Target, the Drosophila melanogaster TBC1 domain family member whacked (wkd): MATAPRSLDTISLCSTVSSCPDRNGFYGGFQRTDKPKEPLSKAQIIAREKKWLYMIDNWSIYMSKNYKKIRDRCRKGIPKSVRPKAWFYLSGAYLLKKKNPNVYNELLEKPGNPTTIEEIKKDKHRQFPFHEMFLDEQKVGQIELFNVLKAYSIYNPKVGFCQAQAPIAAFLLMHLPAEDAFWVFVSVCDVYLQDYFIPGLEVIQNDAGILEGLLKKTCPPVYRHLQKHKVEPLLYMTDWFLCAMTRTLPWETLLRVWDCFLAEGIRVIFKVALVIIGASLSRHKVRKTCTGLCETLAVLRSPEEHIVEEEFIINNMMRLNLRVEDFQIEHTRQKARRAKQKAQQEAESSGSGNGHRRNMPTL

Starting nanobody: QVQLQESGGGLVQPGGSLRLSCAASGFTFSEYWMSWVRQAPGEGREWVSSIRGSGGSTFYADSVKGRFTIARDNVKNTLYLLMDSLKSDDTAVYYCAKDSEYFLGDFDYWGQGTQVTVSS

This is the structural model for those sequences.
Amino acid sequence: MATAPRSLDTISLCSTVSSCPDRNGFYGGFQRTDKPKEPLSKAQIIAREKKWLYMIDNWSIYMSKNYKKIRDRCRKGIPKSVRPKAWFYLSGAYLLKKKNPNVYNELLEKPGNPTTIEEIKKDKHRQFPFHEMFLDEQKVGQIELFNVLKAYSIYNPKVGFCQAQAPIAAFLLMHLPAEDAFWVFVSVCDVYLQDYFIPGLEVIQNDAGILEGLLKKTCPPVYRHLQKHKVEPLLYMTDWFLCAMTRTLPWETLLRVWDCFLAEGIRVIFKVALVIIGASLSRHKVRKTCTGLCETLAVLRSPEEHIVEEEFIINNMMRLNLRVEDFQIEHTRQKARRAKQKAQQEAESSGSGNGHRRNMPTL
Amino acid sequence: QVQLQESGGGLVQPGGSLRLSCAASGFTFSEYWMSWVRQAPGEGREWVSSIRGSGGSTFYADSVKGRFTIARDNVKNTLYLLMDSLKSDDTAVYYCAKDSEYFLGDFDYWGQGTQVTVSS
Repeated sequence: MATAPRSLDTISLCSTVSSCPDRNGFYGGFQRTDKPKEPLSKAQIIAREKKWLYMIDNWSIYMSKNYKKIRDRCRKGIPKSVRPKAWFYLSGAYLLKKKNPNVYNELLEKPGNPTTIEEIKKDKHRQFPFHEMFLDEQKVGQIELFNVLKAYSIYNPKVGFCQAQAPIAAFLLMHLPAEDAFWVFVSVCDVYLQDYFIPGLEVIQNDAGILEGLLKKTCPPVYRHLQKHKVEPLLYMTDWFLCAMTRTLPWETLLRVWDCFLAEGIRVIFKVALVIIGASLSRHKVRKTCTGLCETLAVLRSPEEHIVEEEFIINNMMRLNLRVEDFQIEHTRQKARRAKQKAQQEAESSGSGNGHRRNMPTL
Repeated sequence: QVQLQESGGGLVQPGGSLRLSCAASGFTFSEYWMSWVRQAPGEGREWVSSIRGSGGSTFYADSVKGRFTIARDNVKNTLYLLMDSLKSDDTAVYYCAKDSEYFLGDFDYWGQGTQVTVSS
């Protein structure tokens, strides 16, 4: 029976997860529930909706004096009917819109950077290609996607347009009217994923290092496997983080992760990533088939269906024993490593005699 | 049909420089992330560098940061790797790789490779 790895693998993972094998026989603490979660009754759904609407009506009070209740209710899942409004408030977009009346419409009237506009036009057709909203060039969804991305590129010219932003904007437009979606998008790009989209993508490179350090702590056998095969984290995590999982997770899981993400910030993305990496590669049998770079990336890019189920992801990310201090330690390590690398780059550029290599024009 | 053809490899002394090229055809080059991946004798493949379709964002493996520069010419459909301060550890076959449709890591097409040898 291939239900469990060796006890050493269990020991390697005990710091973050259960020592018992899960329903599929995996040690390492990525457990499925022992039984399917029962659907909420109609009465339970209505009660949760009423609680959410009451919180929204009293939002400033809850944010200032009872944030833990907001967070806990997000972790349970936001009822479908109130989710768009809840996201609008969780992101702070309601304040952004209130402070900036007419700004979205004013941005739409501006021409935008021609190069950026062409990049947006090329990319918008790839977002959720089989969803009715985005199938047709002449449909309102494609027009609204272009408008939100164009408006943002003018709103924050330091960023302009990053290809990873299109799936985020499209995802928000599936839930919210265009102007509301724009302000949630601004908040996600500028606050939750602050500086992720600045050309050079320096912040995501730092966060790739943080993820690697956290993986070393939470899942050492998987970490060692990735190191052995020189699988650097940027290769598998960049799309996950820049797109905020919108290209990675099945629909229902994505909704639940975003309920948590908008409440708790980027650490949710880190935790979801750690669950996917750990669960995908925790079995020694799987690692044995991953004999190199490409085989390992294929497993991480196409995780088994049970790993990306909503309850598996949510329950296991909550069970990771990661504290704020663990993130701070890794942040400090990566900041020091980056400073060393920048000093090395400056020394080598001076030794080379000029900067043409870094400013290589069209070759 | 997607084709990638590397060139520019050769024998070089430690501390020397090389420029690798990769001619691309059969797809809209400017829309895809492109990468260099290398394989030293007896070792697995090692990712080296990646560049965004527009050329505006670049990533480098730690082992090559500050020494290598990735670039692209979207008019000529050509990917480049400028290698400076070469070390014996850089000896490998260097492959040009096309990302499938996402930003990094989903390499669906590869070139035949070009040999770089750094000998003391």

The site is largely helical. Target L201, I204, L234 and L235 form a hydrophobic patch, met mainly by the binder's CDR2, framework W47 and CDR3 L104. CDR3 also reaches target D239, R247 and R301, while the framework approaches target K230 and E232. Numbering is sequential along each chain, not an antibody scheme, so any residue above 120 belongs to the target. All structures and outcomes here are computed, and experiments might show something different.

## Round 1: F59→Y

Binder F59, in CDR2, rests against target L201, I204, Q205, L234 and T238, and this mutation adds a hydroxyl to its ring. The predicted effect is strongly negative, leaving the starting design as the incumbent. No reliable pose emerges, so there are no new contacts to explain the loss.

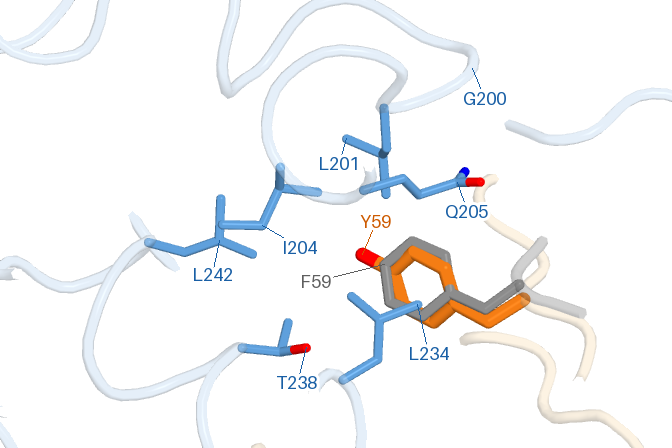
F59→Y beside target L201, I204, Q205 and L234, with the old side chain gray, the new one orange and target residues blue. These views use one predicted model apiece and draw its polar contacts as dashes; the text follows the consensus of the predictions, so the two can differ.

## Round 2: F59→W

The same phenylalanine on the hydrophobic patch now becomes a larger indole. This is predicted to destabilize the complex severely, and it is dropped. Again the nanobody cannot be placed with confidence, so I would hesitate to blame a particular clash.

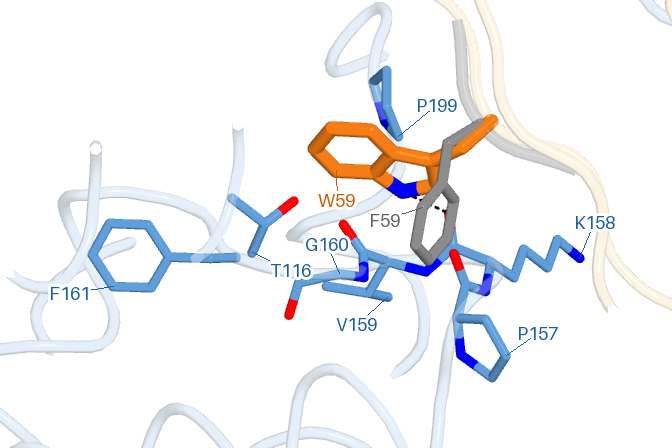
F59→W, with the old binder laid onto the new pose, near target P157, K158, F161 and P199.

## Round 3: F59→Y, E101→Y, Y102→E

Tyrosine at 59 comes with two CDR3 mutations, where binder E101 grazes target R126 and Y102 leans on target R247. The predicted effect is neutral, and the incumbent stays.

Y59 hydrogen-bonds to the target L201 backbone, Y101 hydrogen-bonds to target D123, and E102 forms a salt bridge with R247. Binder G105 and D106, however, lose their hydrogen bond and salt bridge to target R301, which may cancel the gains. Comparison with round 1 shows that tolerance of Y59 depends on the rest of the binder.

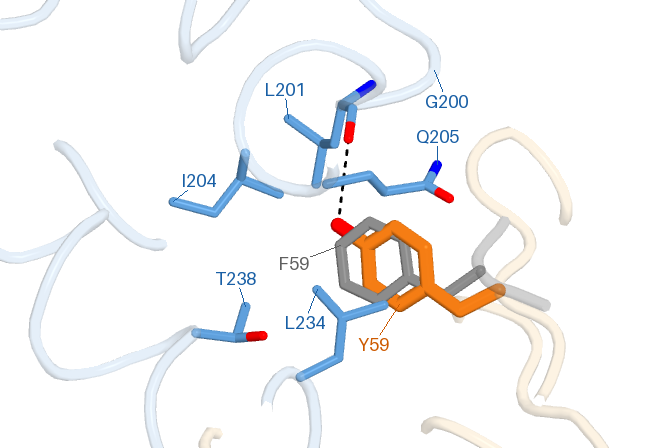
F59→Y among target G200, L201, I204, Q205, L234 and T238.

## Round 4: F59→W, D62→K

Tryptophan on the patch is paired with a framework charge reversal. Binder D62 forms a salt bridge with target R337 and a hydrogen bond with Q341, but lies close to the acidic E232. The pair is predicted to stabilize the complex, and this design becomes the incumbent.

W59 touches the same residues as phenylalanine did. K62 forms a salt bridge with target E212, lies against E232 and hydrogen-bonds to it through the backbone. Only D62→K separates this design from round 2, so it accounts for the recovery, probably by replacing repulsion with attraction in an acidic neighborhood.

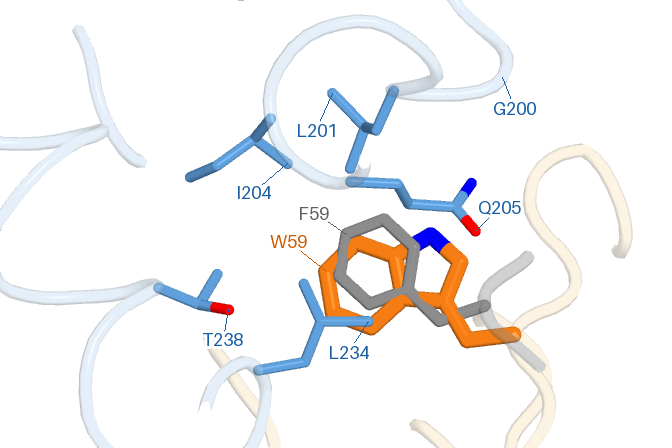
F59→W against target L201, I204, Q205, L234 and T238.

## Round 5: G53→S, S54→K, W59→Y

Binder G53 and S54, in CDR2, have no lasting target contact, whereas W59 spans the patch. Together the mutations have a negative predicted effect, and none is kept.

S53 still finds no partner, K54 only brushes target E119, and Y59 retains just Q205 and L234. Thinner packing or the loss of a flexible glycine could be responsible, but this round cannot separate them.

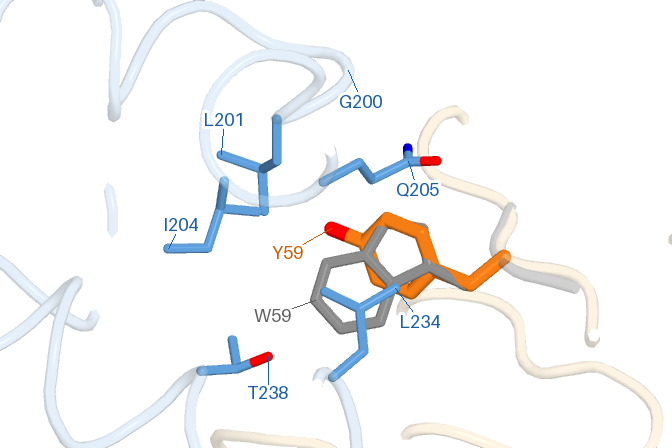
W59→Y with target L201, I204, Q205, L234 and T238.

## Round 6: G56→S, G105→Y

Two binder glycines acquire side chains: G56, which skims target G200, and G105, whose backbone hydrogen-bonds to target R301. A large destabilization is predicted, and the incumbent stands.

The pose is too uncertain to read. My guess is that a bulky ring crowds CDR3 where it approaches R301, though neither mutation is tested alone.

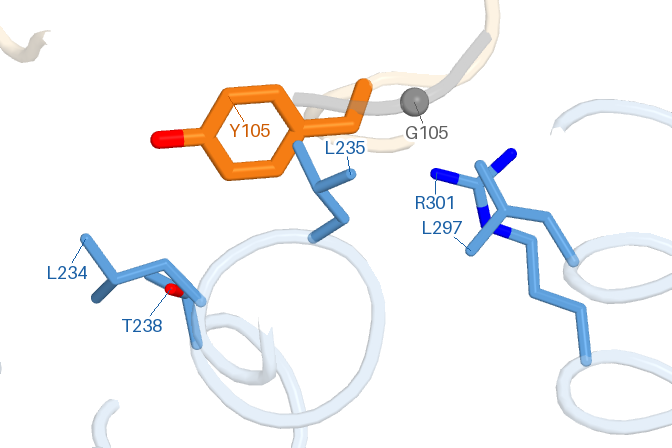
G105→Y near target L234, L235, L297 and R301.

## Round 7: W59→Y, F103→R

Binder W59 covers the patch, and F103 in CDR3 nestles among target A164, T238, D239, L242 and C243. Replacing both has a positive predicted effect, so Y59 and R103 join K62 in the incumbent.

Y59 hydrogen-bonds to the target L201 backbone while contacting I204, Q205 and L234. R103 lies against target D239 and R301, and binder Y102 gains contact with target R126. The acidic D239 plausibly makes arginine welcome despite the like charge of R301, but for now the credit belongs to the pair.

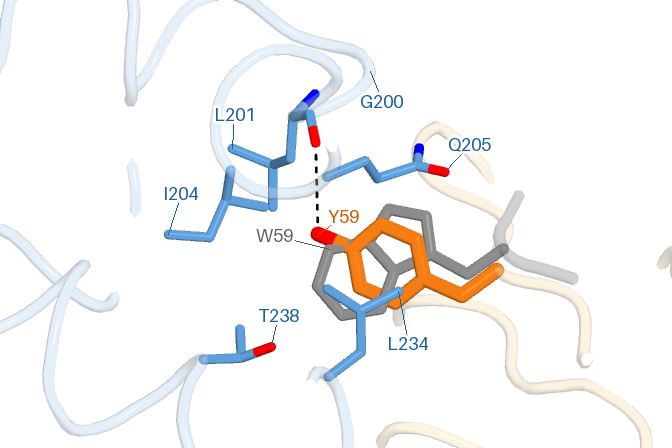
W59→Y alongside target G200, L201, I204, Q205 and L234.

## Round 8: R103→Y

Binder R103, next to target D239 and R301, is exchanged for an aromatic residue. The mutation is predicted to destabilize the complex, so arginine remains.

Y103 still touches D239, but binder G105 and D106 lose their polar links to R301. Position 103 seems to influence how the neighboring stretch of CDR3 meets the target.

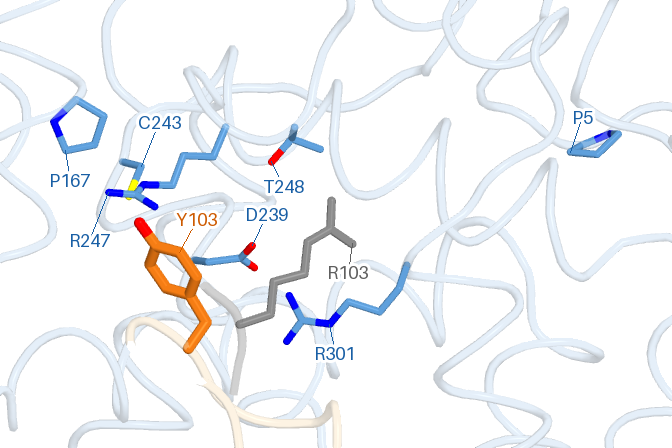
R103→Y amid target D239, C243, R247 and R301.

## Round 9: Y59→W

Binder Y59, with its hydrogen bond to the target L201 backbone, reverts to tryptophan. The predicted effect is slightly negative, and tyrosine is retained.

W59 reaches target T238, and binder R103 gains a salt bridge with D239, but the bond to L201 is gone. In this background, a well-placed hydroxyl appears to be worth a little more than a larger ring.

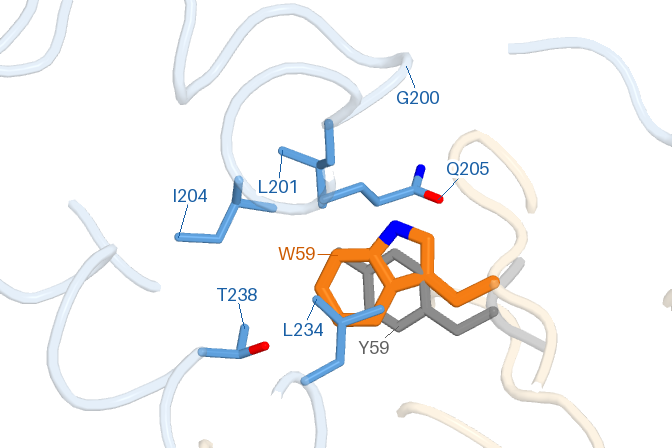
Y59→W next to target L201, I204, Q205, L234 and T238.

## Round 10: R52→Y

Binder R52, in CDR2, lies against target L201. Tyrosine here is predicted to stabilize the complex slightly and is carried forward.

Y52 contacts target Q163 and hydrogen-bonds to it, a natural pairing of hydroxyl and amide. The gain may be small because binder E31 loses a salt bridge with target K122, and binder S57 a hydrogen bond to the G200 backbone.

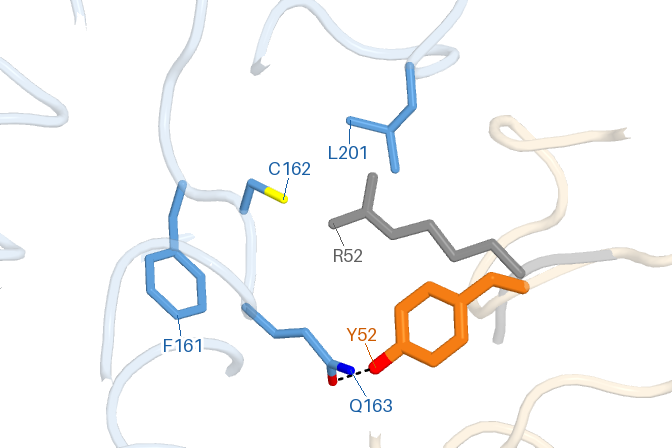
R52→Y with target F161, C162, Q163 and L201.

## Round 11: E101→Y, Y109→S

In the incumbent, binder E101 forms a salt bridge with target R126, while Y109 makes no persistent contact. Predicted stability is essentially unchanged, and neither mutation is adopted.

Y101 rests on R126 and hydrogen-bonds to target D123 and Q163. Against that, its salt bridge disappears, as do the bond from binder G105 to R301 and the contact of binder W110 with C294. It looks like an even trade.

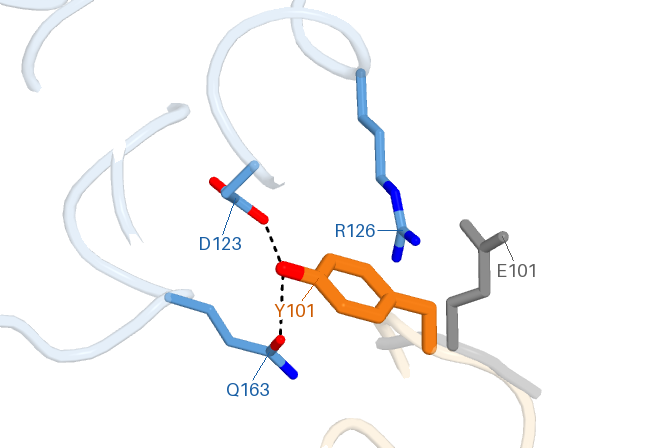
E101→Y beside target D123, R126 and Q163.

## Round 12: Y52→R, E101→Y, Y102→W

Binder Y52 bonds to target Q163, E101 pairs with R126, and Y102 touches R126, Q163 and R247. Changing all three makes little predicted difference, so the incumbent holds.

R52 returns to target L201, Y101 hydrogen-bonds to D123 and through its backbone to Q163, and W102 contacts both arginines. This polar surface apparently accepts several arrangements about equally.

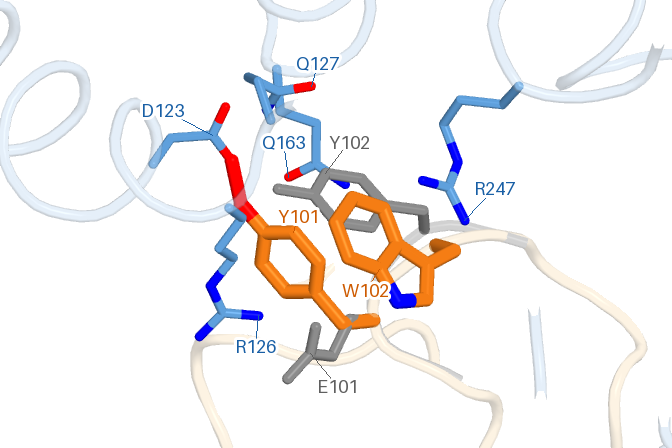
Y102→W and E101→Y among target D123, R126, Q127, Q163 and R247.

## Round 13: G56→N, G105→V

Binder G56 sits at the edge of contact with target G200, and the G105 backbone bonds to target R301. With asparagine and valine in their places, the predicted effect is neutral, and the glycines stay.

The pose shifts, N56 makes a backbone-to-backbone hydrogen bond with G200, and V105 preserves the bond to R301. Binder D106 loses its salt bridge, perhaps offsetting the gain. Neither position seems strictly to require glycine.

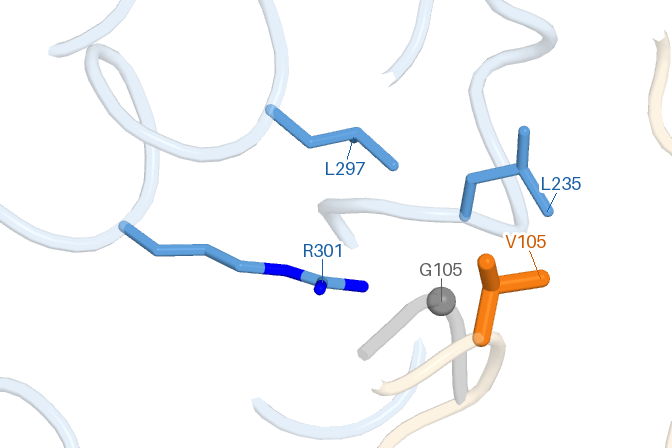
G105→V near target L235, L297 and R301.

## Round 14: G56→S, Y102→L

Binder G56, just brushing target G200, becomes serine, and Y102 gives up the ring that meets target R126, Q163 and R247. The complex is predicted to be about as stable as before, leaving the incumbent in place.

In a shifted pose, S56 bonds backbone to backbone with G200, while L102 keeps only R247 and binder Y52 loses its bond to Q163. Gains and losses probably balance. Tolerance of S56 here points to Y105 as the likelier problem in round 6, although the backgrounds differ.

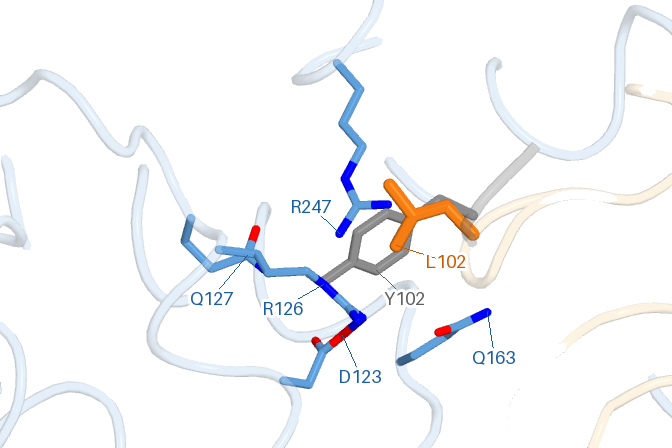
Y102→L with target D123, R126, Q127, Q163 and R247.

## What the target wants

The best design overall comes from round 10: QVQLQESGGGLVQPGGSLRLSCAASGFTFSEYWMSWVRQAPGEGREWVSSIYGSGGSTYYAKSVKGRFTIARDNVKNTLYLLMDSLKSDDTAVYYCAKDSEYRLGDFDYWGQGTQVTVSS

It carries R52→Y, F59→Y, D62→K and F103→R. Its interface is modelled with confidence, and the complex is predicted to be far more stable than the starting one.

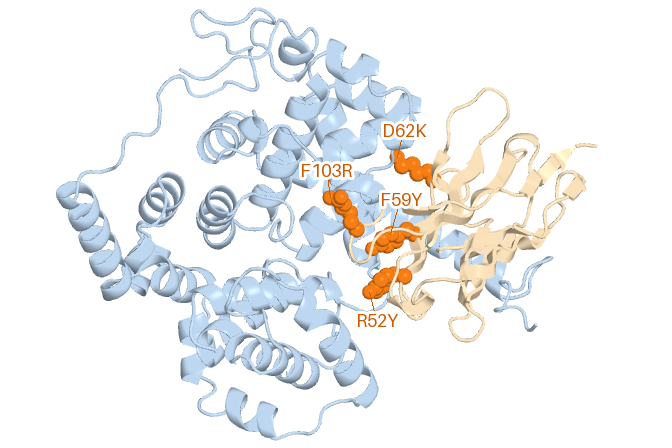
The final complex, with the target pale blue, the binder pale orange and side chains that differ from the start as orange spheres.

The predictions favor lysine at binder position 62, facing target E212 and E232, and an aromatic residue at 59 on the hydrophobic patch. Tyrosine has a slight edge over tryptophan there once K62 and R103 are present, yet either alone is strongly unfavorable in the starting design. At 103, beside target D239, arginine is preferred to tyrosine, and tyrosine at 52 adds a little, probably through target Q163.

The favored design also holds target R301 through the backbone at binder 105 and the acid at 106, covers target L235 with W47 and L104, and pairs E43 and E46 with target K230. A large ring at 105 is probably best avoided, as is the combined change at 53, 54 and 59. Positions 56, 101 and 102 accept alternatives in the combinations tried, but their new contacts come with losses elsewhere and bring no net predicted gain.